Picture a groove between helices, lined with leucine, isoleucine, phenylalanine and glycine, with a cluster of acidic side chains at one rim and arginines scattered nearby. A small protein that wants to sit here has to satisfy two kinds of chemistry at once. It needs greasy side chains that fit the groove, and polar or charged ones that can meet the rim without dragging unpaired charge into the middle.

The target is an AcrR family transcriptional regulator from Acidobacteriaceae, and the sequence may be one domain of it. Proteins of this family typically bind DNA and control nearby genes. Every structure and every binding outcome in this talk is computed; nothing has been measured.

Target sequence: MKKRLTRQESKALTQEKLLVAAAKAFARRGFAGASIDEITQAAGFSRGAFHSNFKNKDALFLALIEREIMTLTHGAHESITASSSAKESLENLRKFYAPFGSTEKDAFLLITEAYLYAVRNVRFGKKLSTLFRKVHDELKLSLERFHEQTRYKNPIPADQLILIGFSLGHGLALYNLMDGERYPEKMVESSQELVFDRLMGSTGK

The binder is a minibinder of 83 residues, mostly helical.

Starting binder sequence: SKKFKKMSVWFRFMFLFMLYLKLPAIISALYEAKRKLGKKGKKDGLKVLKELKKILKRFKDRYPKMVERMERMIKVAEKKLEK

Predicted structure:
Amino acid sequence: MKKRLTRQESKALTQEKLLVAAAKAFARRGFAGASIDEITQAAGFSRGAFHSNFKNKDALFLALIEREIMTLTHGAHESITASSSAKESLENLRKFYAPFGSTEKDAFLLITEAYLYAVRNVRFGKKLSTLFRKVHDELKLSLERFHEQTRYKNPIPADQLILIGFSLGHGLALYNLMDGERYPEKMVESSQELVFDRLMGSTGK
Amino acid sequence: SKKFKKMSVWFRFMFLFMLYLKLPAIISALYEAKRKLGKKGKKDGLKVLKELKKILKRFKDRYPKMVERMERMIKVAEKKLEK
Repeated sequence: MKKRLTRQESKALTQEKLLVAAAKAFARRGFAGASIDEITQAAGFSRGAFHSNFKNKDALFLALIEREIMTLTHGAHESITASSSAKESLENLRKFYAPFGSTEKDAFLLITEAYLYAVRNVRFGKKLSTLFRKVHDELKLSLERFHEQTRYKNPIPADQLILIGFSLGHGLALYNLMDGERYPEKMVESSQELVFDRLMGSTGK
Repeated sequence: SKKFKKMSVWFRFMFLFMLYLKLPAIISALYEAKRKLGKKGKKDGLKVLKELKKILKRFKDRYPKMVERMERMIKVAEKKLEK
């Protein structure tokens, strides 16, 4: 980009670079094992620039999780706006596929680290829980809107469906990642499908 | 297609599940576009639904029942847009 950045735009770019570097470091070294110095050096900045943007490592981690979760949950809806062309709408929907700023495995490990840290650190855990509630409420609203417009009903409460789906995705994939010979992808996929089918009832087969 | 085969089982399920959760909002936005833009909104909406069906077809082998459920939701939306 050849345009001159404002102070706010320059700060936002610095934050993004720090978040990208943090995602890689936390995924590879774990949250505890990654240092602010390593992250700032990898991003090309000083420790002073880090502290201008984030209070501490906890704040950086929470900001990263928030960004990753918001990208996952918002992309599909906003890609289908009334003023977008069909091509633009579909290209925006493809951002939904886009890996996080790191690999899919890195994203999985990052989320797992956040869960562990949340149960061990009450202040971080409260903030993460607040973020999860916001995300879950947005997804619940999406499901309930369709029910009102089409009379199509989910057979179980939206909160339970969302909780179970995220748990199936994460928990069963963890077994595959731990031991793919004992828990091959086919077993995980069929297990996820079995639970989903039983929760949602007849598909008309 | 090549990217799709390299997805982890975690990401494939999470993508499909997130699409399921968001599909109602997507369909609602297509109805709104038809109401605001008339024939152009209808045509654009039907094209989006056609592309969604193409995406879902990639998951059919792995998650046939989840895909069939979403295909049914899309078919209802197509009929409503065409009217």

Helix 2 of the binder does most of the touching. Its F17 and L21 reach the target's L161, I162 and F166 region, while R12, with R62 from helix 3, pairs with the target's acidic rim. Helix 4 adds contacts around the target's F196 and M200. At each step we make swaps in the parent sequence, the best design so far, and ask what the model expects.

The first step makes two swaps in helix 2, K22→N and A25→N. In the parent, K22 packs on the target's T73 and its side chain hydrogen-bonds to that residue's backbone, while A25 only grazes the target's H77 and S142. Looking at K22→N with A25→N, the predicted binding verdict is neutral, and the parent sequence stays. N22 keeps only light contact with target L72, T73, L139 and S142, but N25 packs on H77 and S142 and hydrogen-bonds to R145. Perhaps the polar contact gained at one position offsets the one lost at the other.

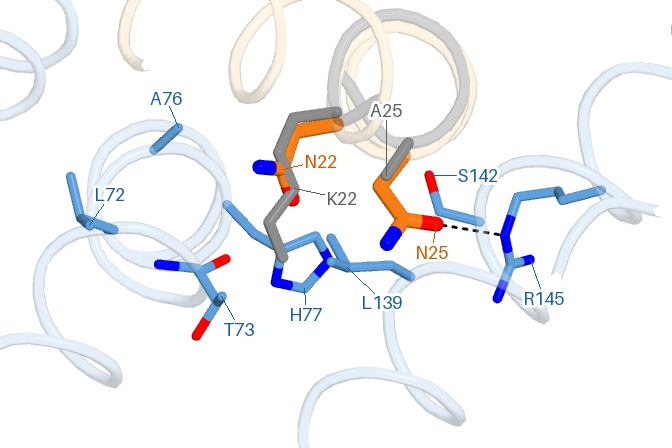
Close-up of K22→N and A25→N, with the old side chains in gray, the new ones in orange and target residues L72, T73, A76, H77, L139, S142 and R145 in blue. These views use one predicted model apiece and draw its polar contacts as dashes; the description keeps to bonds found in a majority of the models.

Next come F4→Y in helix 1 and F15→V in helix 2. F4 has no steady contact with the target; F15 packs on the target's F96 and Y97. After F4→Y and F15→V, the predicted affinity for the target is about the same, so neither swap is kept. Y4 still touches nothing steadily, and V15 holds Y97 but loses F96. Binder L21 picks up target L161 as M14 lets go of G169. Valine is smaller than phenylalanine but still nonpolar, which may be enough here.

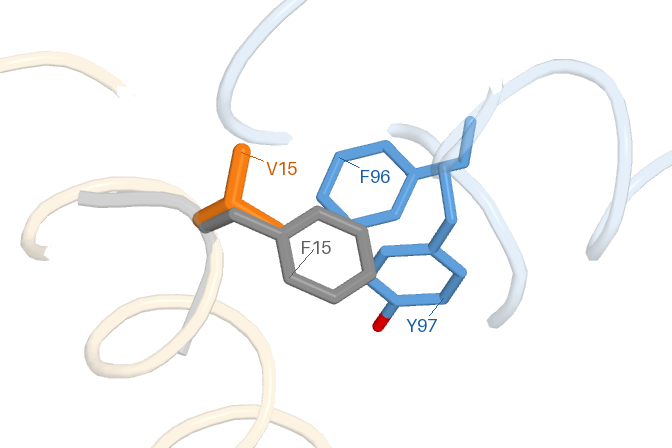
Close-up of F15→V beside target residues F96 and Y97.

Step three pairs L19→E in helix 2 with R69→Y in helix 4. L19 has no steady partner. R69 is busy: it packs on target F196 and M200, and hydrogen-bonds to Y152 and to the backbone of M200. Quick pass on L19→E with R69→Y: it seems binding-neutral in the model, and the parent sequence is unchanged. E19 now hydrogen-bonds to target Y97. Y69 still packs on F196 and M200, and hydrogen-bonds to the backbone of G201. Tyrosine combines an aromatic ring with a polar group, so it can plausibly stand in for part of what arginine does.

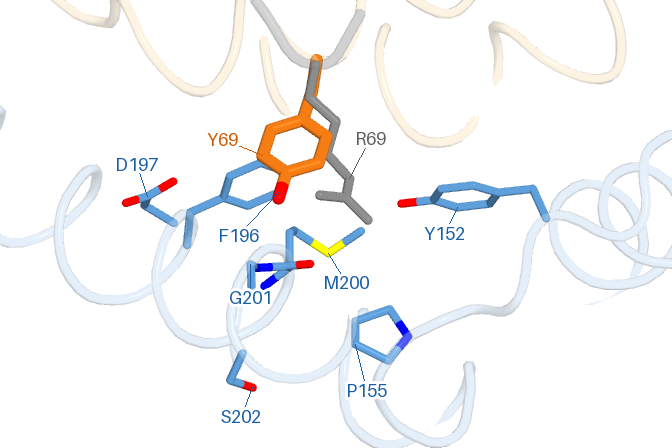
Close-up of R69→Y near target residues Y152, P155, F196, D197, M200, G201 and S202.

Step four returns to helix 2 with M18→Y and I27→W. M18 packs on the target's L72, T73, L139 and F166; I27 has no steady contact. It is M18→Y with I27→W whose consequences are reported here: binding is predicted to hold, and the parent sequence stands. Y18 hydrogen-bonds to the backbone of target L72 and T73 and packs on L72, T73 and F96, giving up L139 and F166. W27 gains F146 and T150. Meanwhile binder K3 comes close to target R94, like charge near like charge. The contacts don't explain why so much new packing earns no predicted gain.

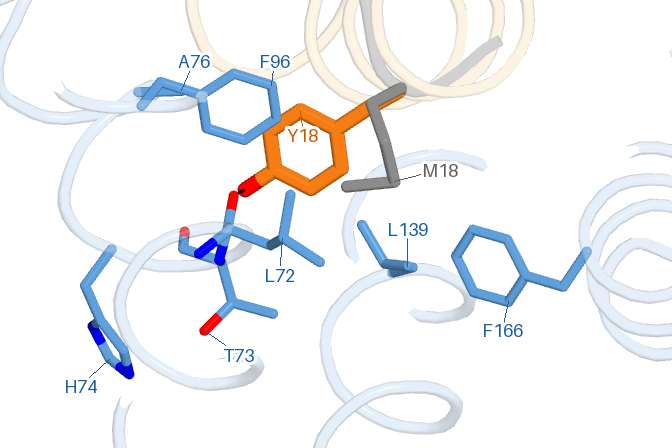
Close-up of M18→Y near target residues L72, T73, H74, A76, F96, L139 and F166.

Now F13→W and M18→T, both in helix 2. F13 packs on target G165, L168, G169 and Q192, and M18 has the contacts we have just seen. Predicted affinity class for F13→W with M18→T: improved. Both swaps are carried forward into a new parent sequence. W13 hydrogen-bonds to the backbone of G165 and packs on L168, G169, Q192 and F196. T18 hydrogen-bonds to the backbone of L72 and keeps T73 and F166. A likely reason is that each new side chain adds a polar contact while keeping some packing, but the two arrive together, so neither can claim the credit.

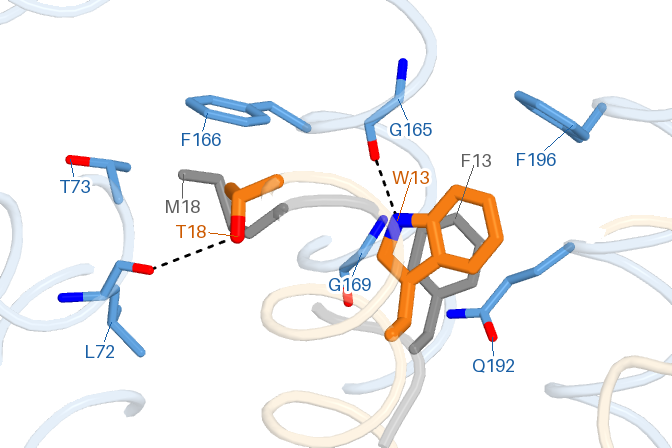
Close-up of F13→W and M18→T near target residues L72, T73, G165, F166, G169, Q192 and F196.

From this new parent, the swaps are V9→S and F15→M in helix 2. V9 packs on the target's A173, N176, E185, V188 and E189; F15 now packs on Y97 alone. Looking at V9→S with F15→M, the verdict is again predicted neutral, and the parent sequence stays. S9 keeps only E185 and E189, while M15 touches both F96 and Y97. Serine is smaller and more polar, so the loss of packing makes sense, and the extra contact at position 15 may make up for it.

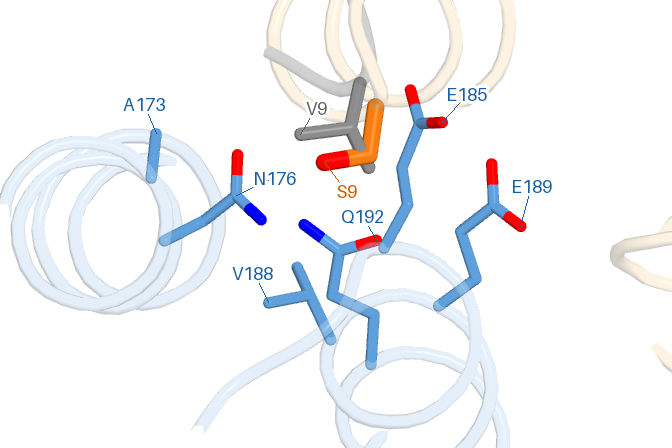
Close-up of V9→S near target residues A173, N176, E185, V188, E189 and Q192.

Step seven puts three charges into helix 2: F15→D, F17→R and L21→K. F15 packs on target Y97. F17 packs on L161, I162, G165 and F166. L21 packs on L139, L143 and I162, and its backbone hydrogen-bonds to S142. After F15→D, F17→R and L21→K, the predicted affinity is far lower, and the parent sequence is kept. The model no longer places the binder with any certainty, so there are no new contacts to read. Burying charge against such nonpolar neighbors is the probable problem, though the trio can't be split.

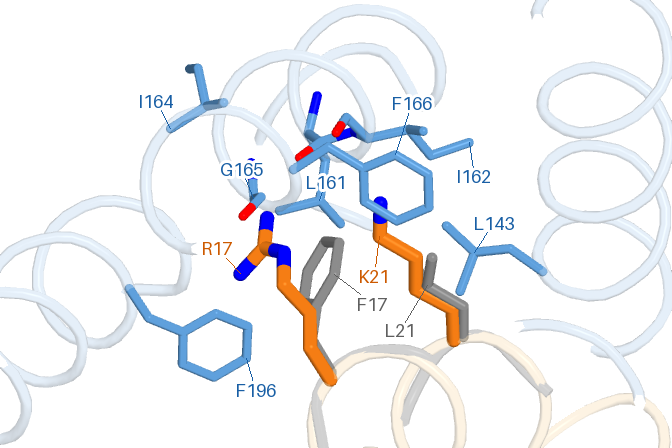
Close-up of F17→R and L21→K, with the variant laid onto the earlier design's pose, near target residues L143, L161, I162, I164, G165, F166 and F196.

F15→M comes back, this time with K22→A. F15 still packs on target Y97. K22 packs on H77 and L139, with its side chain hydrogen-bonded to the backbone of T73. Quick pass on F15→M with K22→A: predicted binding barely moves, and neither swap is adopted. M15 reaches F96 as well as Y97, while A22 merely brushes A76. Alanine can't replace the lysine's hydrogen bond, but small gains elsewhere, such as binder I26 packing on target A76, may compensate.

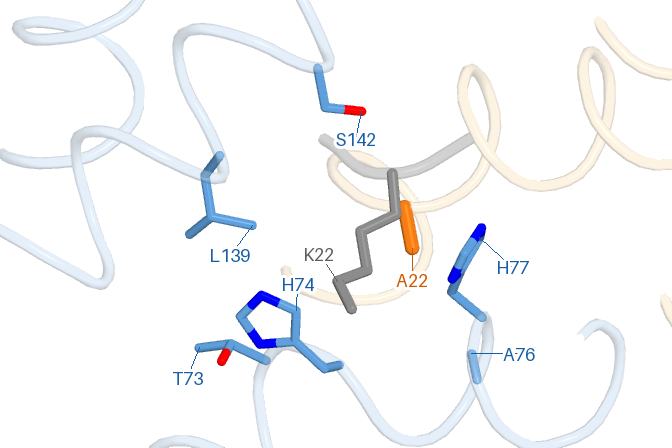
Close-up of K22→A near target residues T73, H74, A76, H77, L139 and S142.

Here L21→R joins R69→Y. L21 has the same nonpolar partners as before, and R69 packs on target F196 and M200 and hydrogen-bonds to the backbone of M200. It is L21→R with R69→Y whose consequences are reported here: binding is predicted to worsen, and by a lot. The parent sequence stays, and once more there is no trustworthy placement to read contacts from. R69→Y came through step three without a predicted loss, so suspicion falls on the charge at 21, but this pair doesn't prove it.

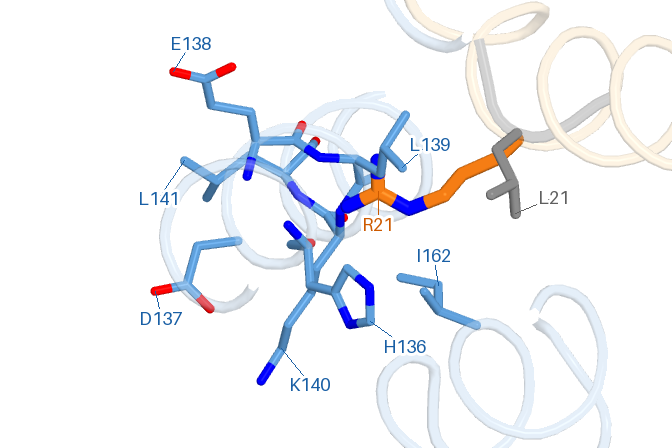
Close-up of L21→R, with the variant laid onto the earlier design's pose, near target residues H136, D137, E138, L139, K140, L141 and I162.

Step ten makes two aromatic swaps: K22→F in helix 2 and Y63→F in the loop before helix 4. K22 has the contacts described two steps ago; Y63 packs on target E189 and E193 and hydrogen-bonds to Q192. Predicted affinity class for K22→F with Y63→F: unaltered, so the parent sequence holds. F22 packs on L72 and L139. F63 keeps E189 and E193 but, lacking a hydroxyl, loses the hydrogen bond to Q192. The whole pose also shifts, so single contacts are hard to weigh.

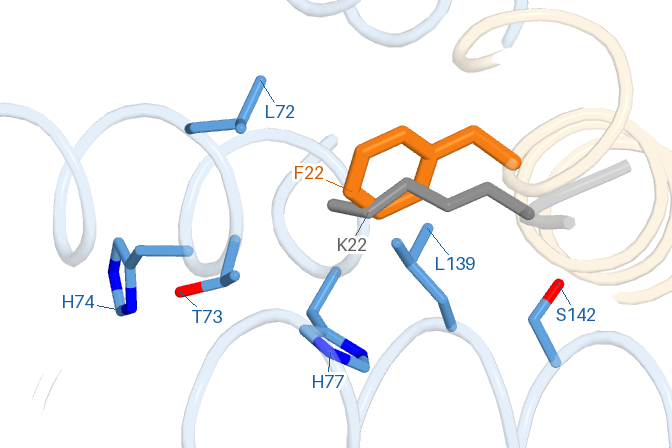
Close-up of K22→F near target residues L72, T73, H74, H77, L139 and S142.

We move to the acidic rim with R62→Y in helix 3 and K65→V in helix 4. R62 forms salt bridges with target E185 and E189. K65 packs on E193 and D197, and its backbone hydrogen-bonds to E193. Looking at R62→Y with K65→V, the model's verdict is neutral, and the parent sequence remains. Y62 still packs on E189, and V65 keeps all of the lysine's listed contacts. The surviving packing may cushion the loss of two positive charges.

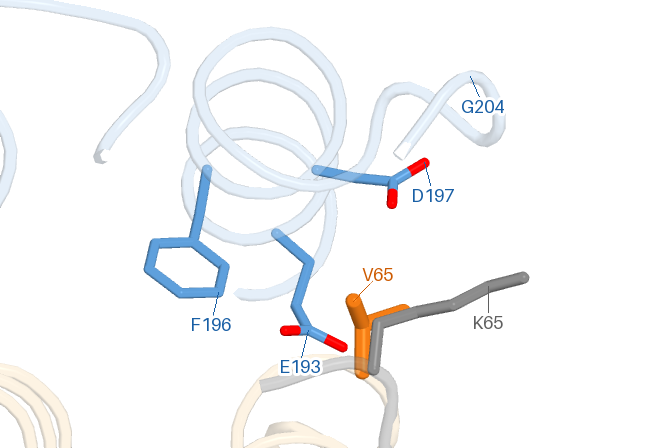
Close-up of K65→V near target residues E193, F196, D197 and G204.

The next three swaps are P24→A and S28→D in helix 2, with D44→Q in helix 3. P24 packs on target F146, S28 grazes F146 and Q149, and D44 packs on A86. After P24→A, S28→D and D44→Q, the affinity is predicted to be the same, and none is kept. A24 still packs on F146. D28 forms a salt bridge with R145 and hydrogen-bonds to Q149, as opposite charges would suggest. Q44 packs on S85 and A86. Elsewhere, binder Y20 loses its hydrogen bond to target Y152, which may cancel some of the gain.

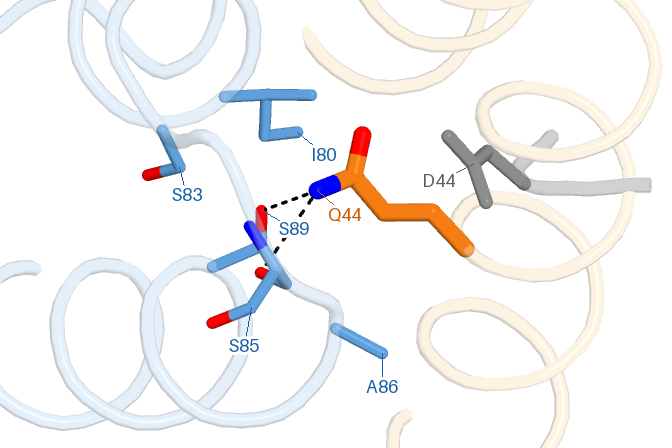
Close-up of D44→Q near target residues I80, S83, S85, A86 and S89.

Step thirteen combines I26→T in helix 2, R62→Y in helix 3 and Y63→H in the loop. I26 lightly touches target H77 and I80; R62 and Y63 meet the acidic rim as before. Quick pass on I26→T, R62→Y and Y63→H: the model sees no real change in binding, and the parent sequence stays. T26 makes light contact with A76 and I80, Y62 packs on E189, and H63 packs on E189 and Q192. Each replacement keeps some contact, which may be why the total holds.

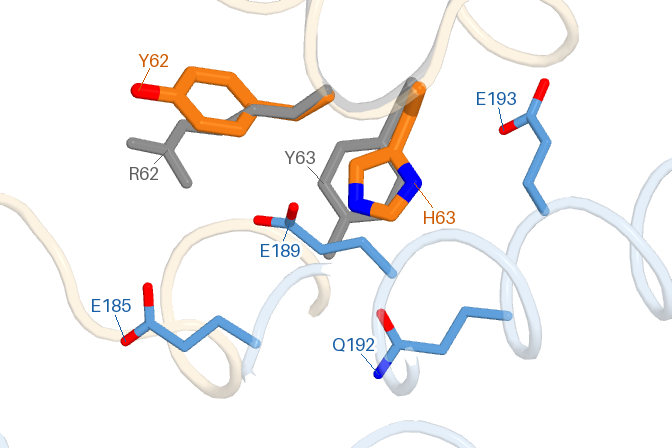
Close-up of Y63→H and R62→Y near target residues E185, E189, Q192 and E193.

Then F15→Y and I26→M in helix 2, plus D44→T in helix 3. F15 packs on target Y97, I26 touches H77 and I80 lightly, and D44 packs on A86. It is F15→Y, I26→M and D44→T whose consequences are reported here: predicted binding holds, and so does the parent sequence. Y15 keeps Y97, T44 keeps A86, and M26 packs on A76. Binder R69 gains a salt bridge with target D197, while W10 and F11 both lose L72. Those changes may simply balance.

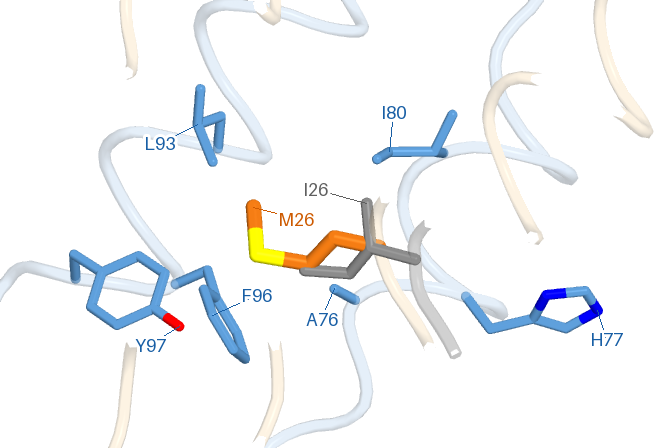
Close-up of I26→M near target residues A76, H77, I80, L93, F96 and Y97.

Step fifteen swaps E51→V and K54→L in helix 3, and M66→F in helix 4. E51 packs on target L90 and forms a salt bridge with R94. K54 has no steady contact. M66 packs on F196, and its backbone hydrogen-bonds to E193. Predicted affinity class for E51→V, K54→L and M66→F: unaltered, with nothing carried forward. V51 packs on A86 and S89 instead, L54 still has no steady contact, and F66 keeps everything M66 had. The new packing at 51 may offset the lost salt bridge.

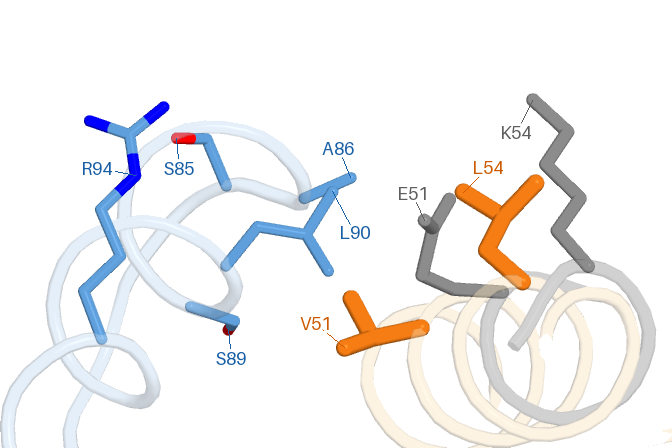
Close-up of E51→V and K54→L near target residues S85, A86, S89, L90 and R94.

Now Y20→M and S28→L in helix 2, with D44→N in helix 3. Y20 packs on target F196 and hydrogen-bonds to Y152; S28 grazes F146 and Q149; D44 packs on A86. Looking at Y20→M, S28→L and D44→N, the binding verdict is predicted neutral, and the parent sequence stays. M20 keeps F196 but can't make the tyrosine's hydrogen bond. L28 packs on R145, F146 and Q149, and N44 on S85 and A86. The added nonpolar packing at 28 may repay the loss at 20.

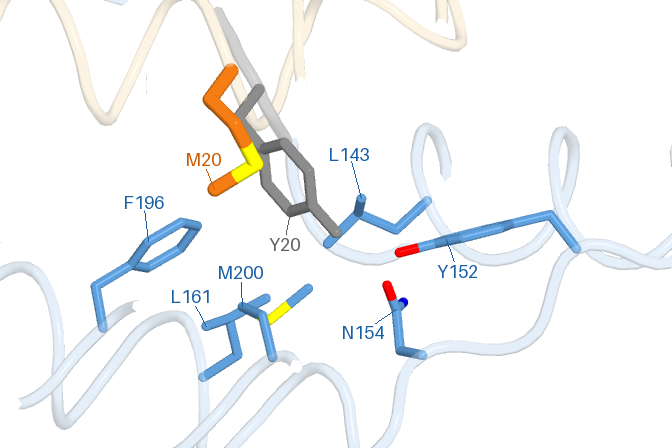
Close-up of Y20→M near target residues L143, Y152, N154, L161, F196 and M200.

The next swaps are A25→S in helix 2, E51→K in helix 3 and K65→S in helix 4. A25 packs on target S142. E51 packs on L90 and pairs with R94. K65 packs on E193 and D197, with its backbone hydrogen-bonded to E193. After A25→S, E51→K and K65→S, the predicted affinity is higher, and all three enter the parent sequence. S25 hydrogen-bonds to S142 and R145. S65 hydrogen-bonds to E193 and D197, keeps its backbone bond to E193, and packs on F196 and D197. K51 gives up the salt bridge and packs on A86. The new serine hydrogen bonds are a reasonable explanation, but no variant separates the three swaps.

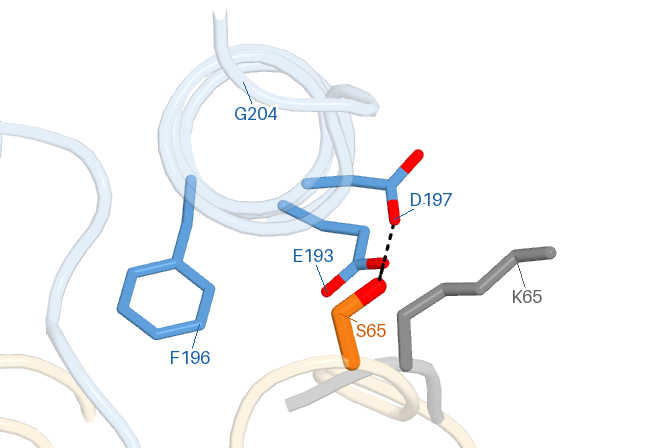
Close-up of K65→S near target residues E193, F196, D197 and G204.

From that parent, we take F15→M and L19→I in helix 2 with R69→Y in helix 4. F15 now packs on target A76, and L19 has no steady contact. R69 packs on Y152, F196 and M200, and hydrogen-bonds to Y152 and to the backbone of M200. Quick pass on F15→M, L19→I and R69→Y: the combination seems to hurt predicted binding, and the parent sequence is retained. M15 moves to L90 and L93, I19 brushes I80, and Y69 keeps F196 and M200 but loses both hydrogen bonds. That loss may matter, yet F15→M and R69→Y each appeared earlier in a predicted-neutral set, so the blame stays open.

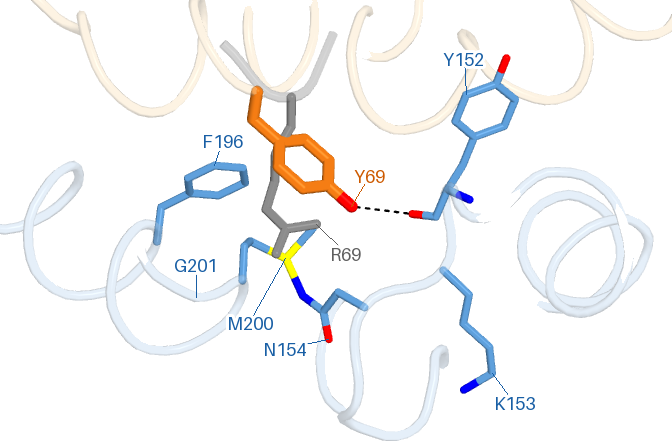
Close-up of R69→Y near target residues Y152, K153, N154, F196, M200 and G201.

So the overall best is the parent sequence we still hold: the start plus F13→W, M18→T, A25→S, E51→K and K65→S. It is predicted to bind better than the start, with a confidently modelled interface.

Final binder sequence: SKKFKKMSVWFRWMFLFTLYLKLPSIISALYEAKRKLGKKGKKDGLKVLKKLKKILKRFKDRYPSMVERMERMIKVAEKKLEK

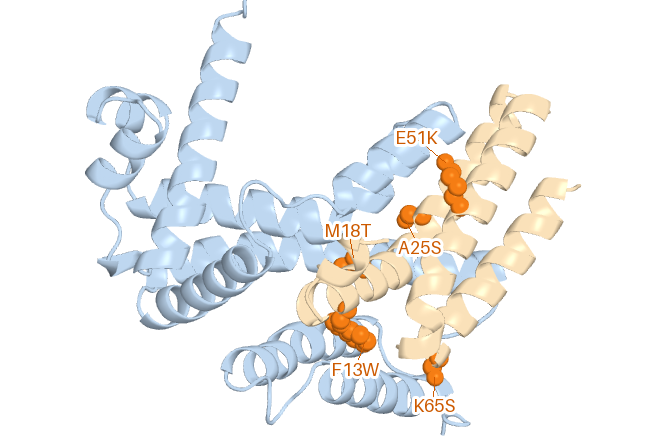
The whole final complex, with the target in pale blue, the binder in pale orange and the side chains that differ from the start as orange spheres.

What does this target want from a binder? The predictions favor a nonpolar core on helix 2. F17 and L21 sit against the target's L139, L143, L161, I162 and F166, and both sets that put a positive charge at 21 are predicted to fail badly. One of those sets also charges 15 and 17, so avoid charge across this face, while remembering that no single swap was isolated. Position 15 is more forgiving: valine, methionine and tyrosine all appear in predicted-neutral sets, though methionine also appears in one that loses.

Beside that core, side chains that pack and also hydrogen-bond look useful. W13 and T18 do this against the backbone of target G165 and L72, and they rise together. Small hydroxyls at 25 and 65 suit target S142, R145, E193 and D197, again as part of a joint gain that includes K51.

At the acidic rim, R12 and R62 offer sensible charge pairing, but R62→Y is tolerated in two sets, so that one salt bridge doesn't look essential. Position 22 accepts asparagine, alanine or phenylalanine without predicted gain or loss. At 69, arginine is the safer choice, since it reaches target Y152 and the backbone of M200, while tyrosine has a mixed history in combinations. Above all, the predictions favor keeping the greasy center greasy, and placing polar groups where the target has a polar partner to meet them.